User: The target is a bacterial hemerythrin family protein.

Target sequence: MSAIAWNDELELGLPLVDEQHRRLIDRYNELAAAYRRREPDDDLAQRLGILLECAVVHFNSEEALMASLGYAGLEEHREEHQDLLQRVRRFQAALAEGRQTITLPVLQYLQHWLLGHVRGADSDFARAARRLAAEALVAQPS

Starting nanobody, numbered sequentially: EVQLVESGGGVVQPGGSLRLSCVASRITVGSYSMAWYRQTPGNQRDWLATILFSGATLYADSVKGRFTVSRDNAKNTVYLQMNSLRPEDTALYYCRDNYYDYWGQGTLVTVSS

Reply: All the structures and binding effects discussed here are model predictions, not laboratory measurements.

User: What does L52→F do in the nanobody's CDR2?

Reply: It scores far above the start and becomes the baseline. Leucine lies against G49 and E53 on a target helix, and phenylalanine also reaches I50. Glycine has no side chain, so it plausibly leaves room for a broad ring. The binder's S33 also gains hydrogen bonds to target E53.

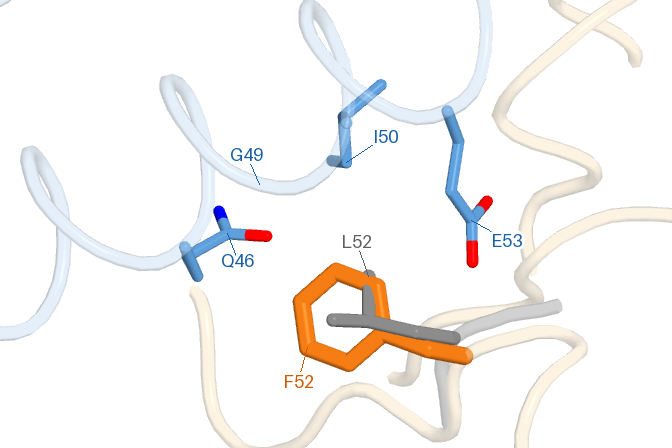
L52→F beside target Q46, G49, I50 and E53, with the old side chain gray, the new one orange and target residues blue. Each close-up shows one of several predicted models, with close polar atoms joined by dashes; the text counts only contacts that most of the models share.

User: How about T50→F with L58→I, both in CDR2?

Reply: This design scores far below the baseline, and the model cannot place it reliably. T50 had hydrogen-bonded to target Q46, and L58 rested against the same residue. Phenylalanine cannot make that bond and may crowd the site, though isoleucine could share the blame.

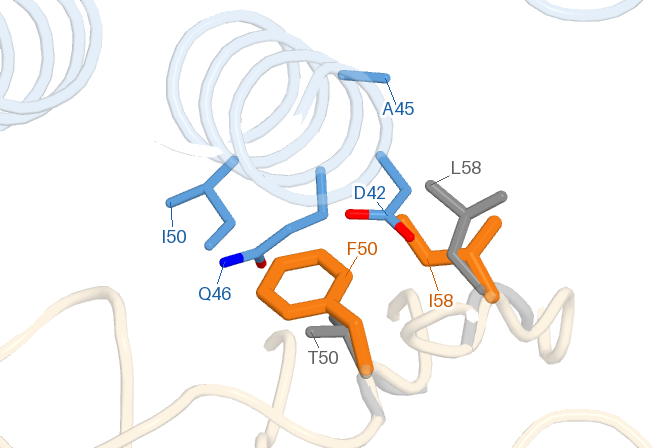
T50→F and L58→I overlaid on the earlier pose, near target D42, A45, Q46 and I50.

User: And S33→F in CDR1 with Y100→P in CDR3?

Reply: By the model, binding is far less likely, with no dependable docking. Phenylalanine removes the hydroxyl that S33 offered target E53, while proline removes the ring touching target R23 and constrains the loop. Either could be responsible.

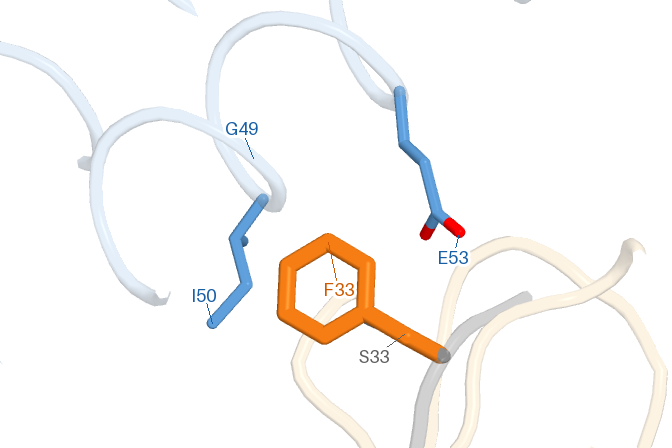
S33→F overlaid on the earlier pose, near target G49, I50 and E53.

User: What about N98→D and Y99→F in CDR3?

Reply: The pair scores far below the baseline, and its placement is uncertain. N98 had touched target I50, while Y99 lay against target R23, C54 and V57. A charge beside hydrophobic I50 may be costly, as may losing the tyrosine hydroxyl.

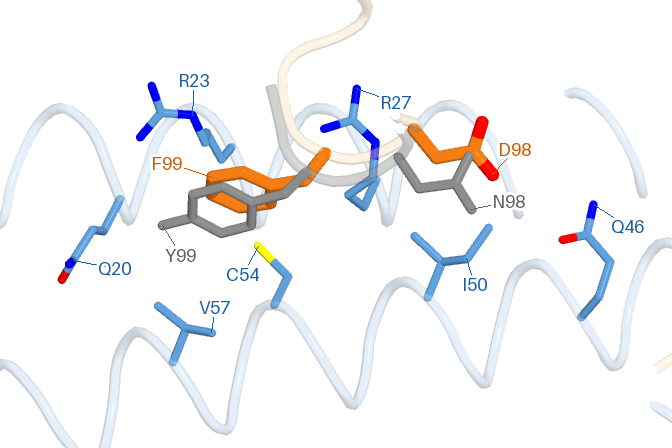
N98→D and Y99→F overlaid on the earlier pose, with target R23, R27, I50, C54 and V57.

User: What happens with F53→L and Y59→A in CDR2?

Reply: The design scores above the baseline and replaces it. Leucine keeps phenylalanine's packing and backbone hydrogen bond with target E53. Alanine gives up only a glancing contact with target D42, and the binder's Y32 and Y99 lose touch with target V57. These contacts don't explain the gain, and neither substitution can be credited alone.

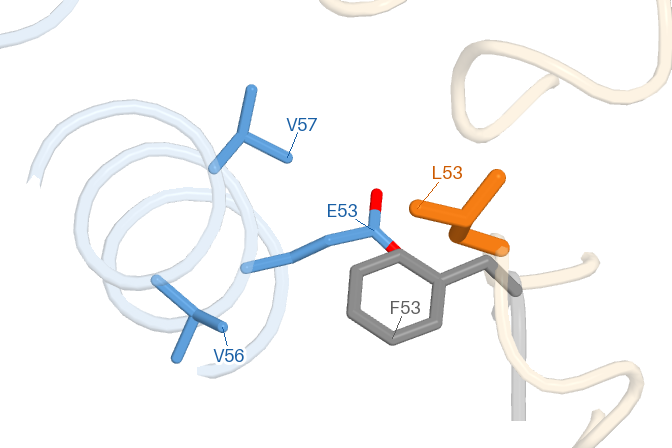
F53→L beside target E53, V56 and V57.

User: Next, F52→Y with D101→G in CDR3?

Reply: It scores about level, so the baseline stays. Tyrosine keeps the ring's contacts and adds a hydrogen bond to the backbone of target Q46. Glycine loses the salt bridge to target R27, but also removes a negative charge near target E30. The gains and losses may cancel, or each may be small.

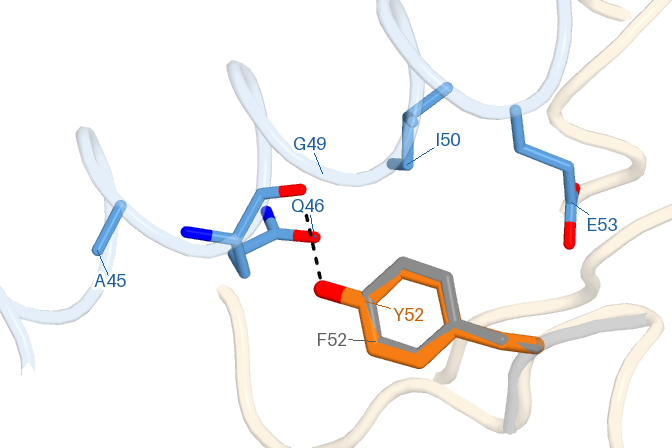
F52→Y beside target A45, Q46, G49, I50 and E53.

User: And L53→N with D101→T?

Reply: The model finds this far less likely to bind and settles on no trustworthy arrangement. Polar asparagine replaces the leucine lying against target E53, and threonine cannot form the salt bridge to target R27. The glycine design managed without that bridge, so asparagine or threonine's branched shape seems a likelier cause.

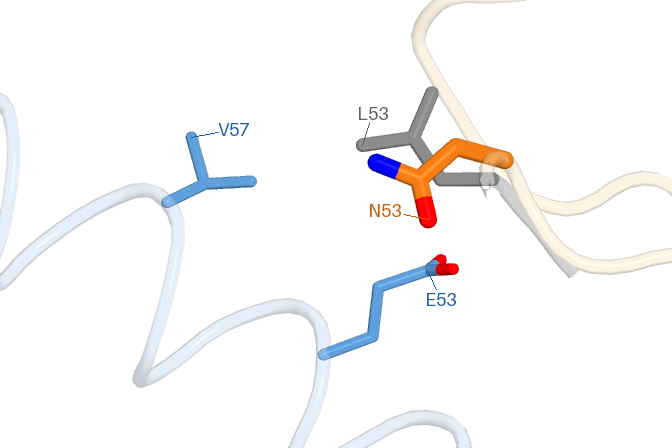
L53→N overlaid on the earlier pose, near target E53 and V57.

User: What does L58→Y do?

Reply: The score is essentially unchanged, and the baseline keeps leucine. Tyrosine retains the contact with target Q46 and extends to A45. The ring fits, but covering more of the helix brings no clear predicted benefit here.

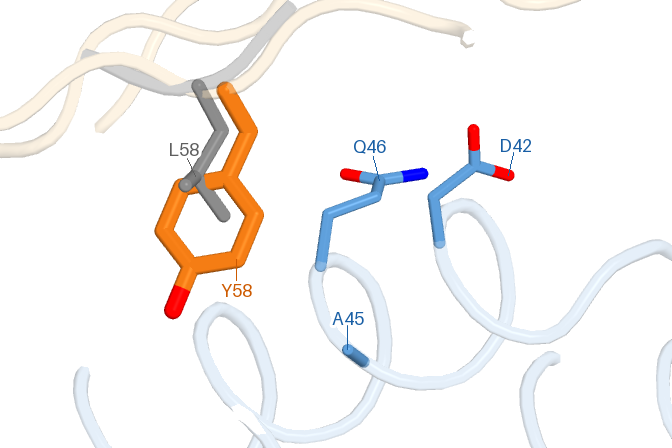
L58→Y beside target D42, A45 and Q46.

User: How does R96→N fare in CDR3?

Reply: It scores far below the baseline. Arginine forms a salt bridge with target E30, despite lying near the positive target residues R27 and R47. The shorter, neutral asparagine makes no lasting contact, suggesting that arginine's reach and charge are worth the nearby repulsion.

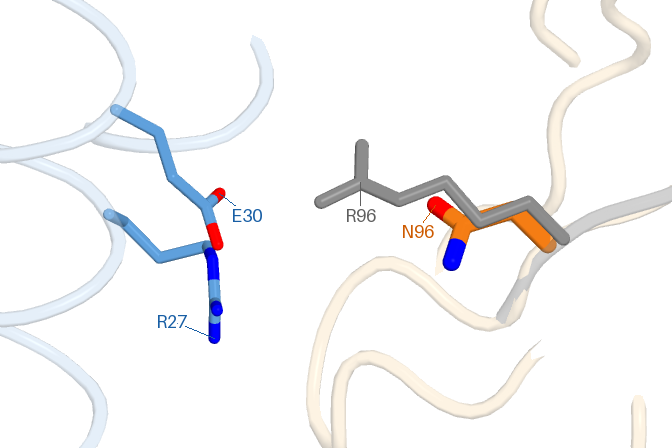
R96→N beside target R27 and E30.

User: And D101→E?

Reply: Binding becomes less likely, by the model. Glutamate keeps the salt bridge to target R27 and adds packing against it, while remaining near target E30. However, the binder's N98 loses its backbone hydrogen bond to R27, so the longer side chain may disturb how the loop sits.

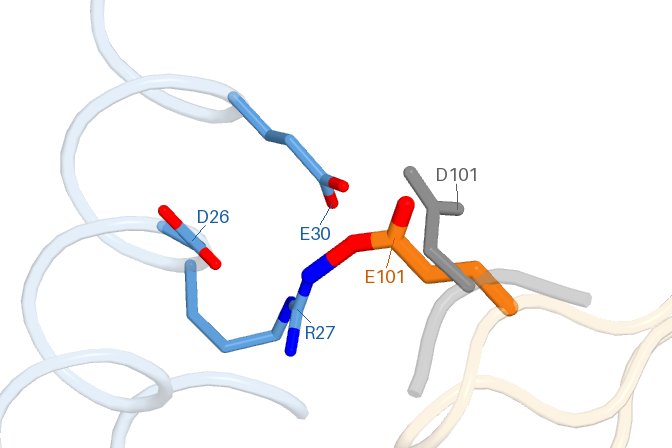
D101→E beside target D26, R27 and E30.

User: What about L53→F together with Y99→F?

Reply: This scores below the baseline. The restored F53 makes the same contacts with target E53 as leucine. F99 keeps tyrosine's contacts with target R23, R27 and C54 and adds V57. The contacts offer no clear reason for the drop, which could come from either substitution.

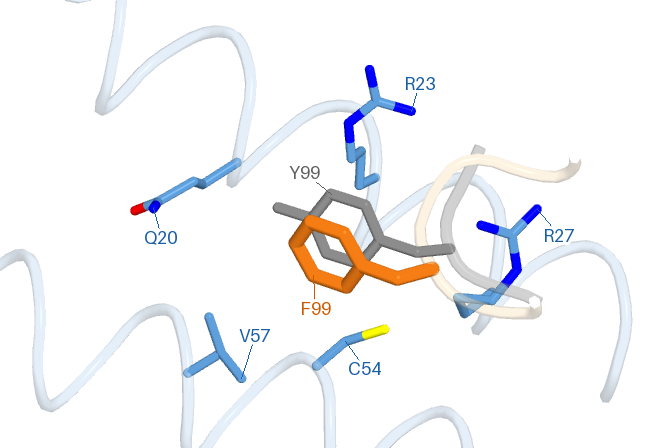
Y99→F beside target Q20, R23, R27, C54 and V57.

User: And T50→F with F52→Q?

Reply: The design falls far below the baseline, with no reliable binding geometry. It removes both the hydroxyl that bonds to target Q46 and the ring covering target G49 and I50. Both designs containing F50 score poorly, but each carries a second substitution.

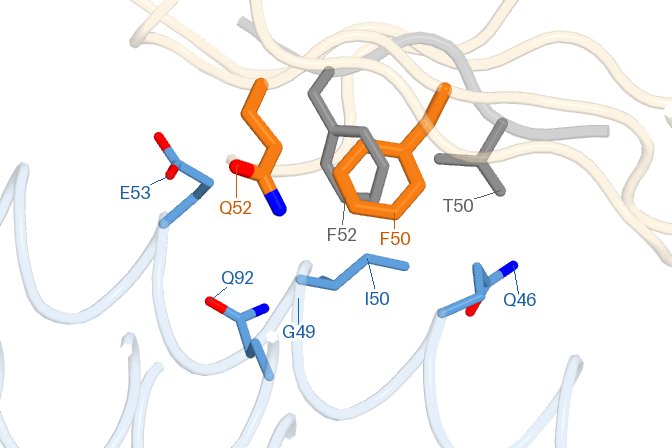
T50→F and F52→Q with target Q46, G49, I50, E53 and Q92.

User: What comes of F52→S with Y99→F?

Reply: By the model, it is far less likely to bind. Serine leaves target G49 and I50 and only grazes E53. The binder's S33 also loses a hydrogen bond to E53, and its W47 loses contact with target D42 and D43. F99 adds target Q20, V57 and H58, so the binder may be tipping toward that end without the ring at 52, although that substitution isn't isolated.

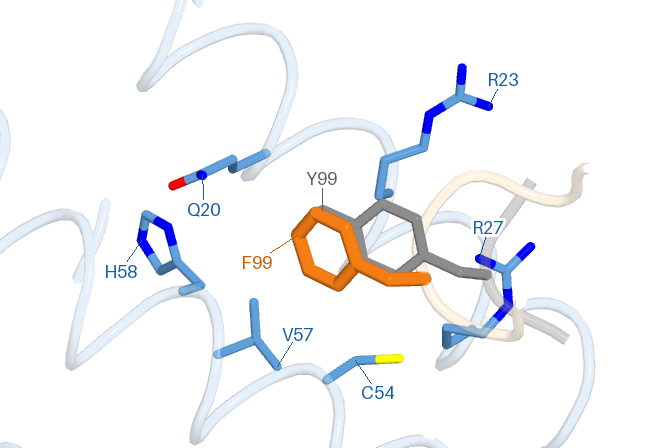
Y99→F beside target Q20, R23, R27, C54, V57 and H58.

User: How about N98→R?

Reply: It scores below the baseline. Arginine keeps asparagine's contact with target I50 and its backbone hydrogen bond to target R27. It also forms a salt bridge with target E30, but the binder's R96 loses its own. The new arginine seems merely to take over an existing partner, while bringing its positive charge close to R27.

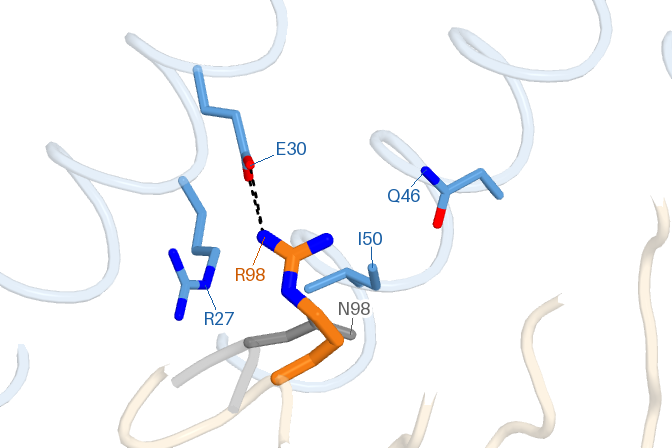
N98→R beside target R27, E30, Q46 and I50.

User: And F52→W?

Reply: Tryptophan scores about the same, leaving the baseline in place. It still covers target G49 and I50, trading E53 for Q46. The binder's L53 also loses target E53, while its Y32 and Y99 regain target V57. The larger ring appears to redistribute contacts without improving the fit.

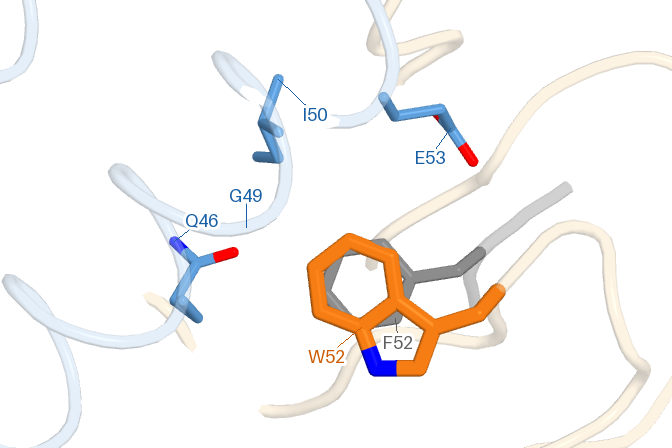
F52→W beside target Q46, G49, I50 and E53.

User: What about S31→P in CDR1 with L58→Y?

Reply: This design scores above the baseline and is carried forward. Y58 again spans target A45 and Q46. In the binder's framework, K64 gains a salt bridge to target D42 as D61 loses its backbone hydrogen bond there, and binder L53 lets go of target E53. Neither serine nor proline at 31 holds a contact. Since L58→Y alone made no clear difference, proline probably contributes, perhaps by stiffening CDR1 or by acting together with the tyrosine.

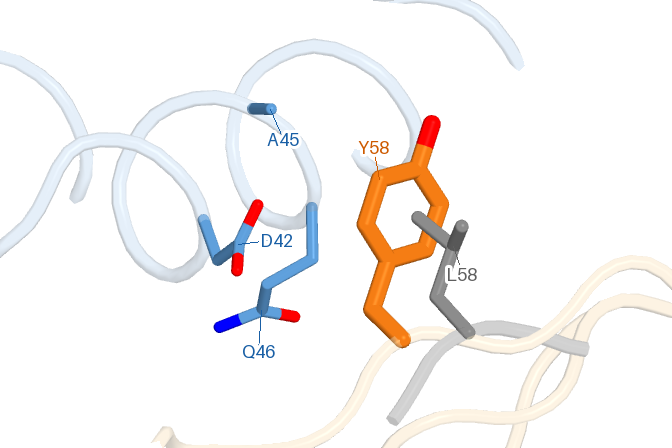
L58→Y beside target D42, A45 and Q46.

User: Which design is best overall?

Reply: That last one, which carries S31→P, L52→F, F53→L, L58→Y and Y59→A. It scores far above the start, and its interface is predicted with confidence.

Final sequence: EVQLVESGGGVVQPGGSLRLSCVASRITVGPYSMAWYRQTPGNQRDWLATIFLSGATYAADSVKGRFTVSRDNAKNTVYLQMNSLRPEDTALYYCRDNYYDYWGQGTLVTVSS

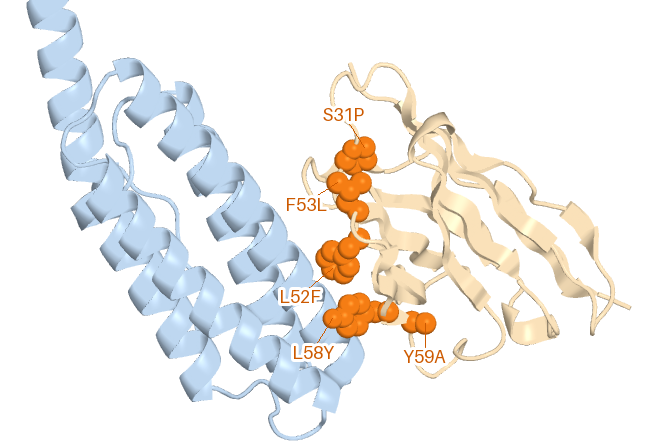
The whole final complex, with the target pale blue, the binder pale orange and side chains that differ from the start as orange spheres.

User: So what does this target want from a binder?

Reply: The predictions favor an aromatic ring at binder position 52 over target G49 and I50, with phenylalanine, tyrosine and tryptophan all accommodated. They also favor arginine at 96, paired with target E30, and the neutral N98 beside target I50.

On evidence from paired substitutions, they favor small hydroxyl side chains at 33 and 50, bonding to target E53 and Q46 respectively, and tyrosine at 99 against target R23, C54 and V57. Binder W47 and either leucine or tyrosine at 58 cover the region around target Q46. Proline at 31 and leucine at 53 belong to the best design, though neither has a lasting contact there.

The predictions argue against shortening and neutralizing R96, adding a competing arginine at 98 or lengthening D101 to glutamate. More tentatively, they disfavor bulky rings at 33 or 50 and nonaromatic polar side chains at 52.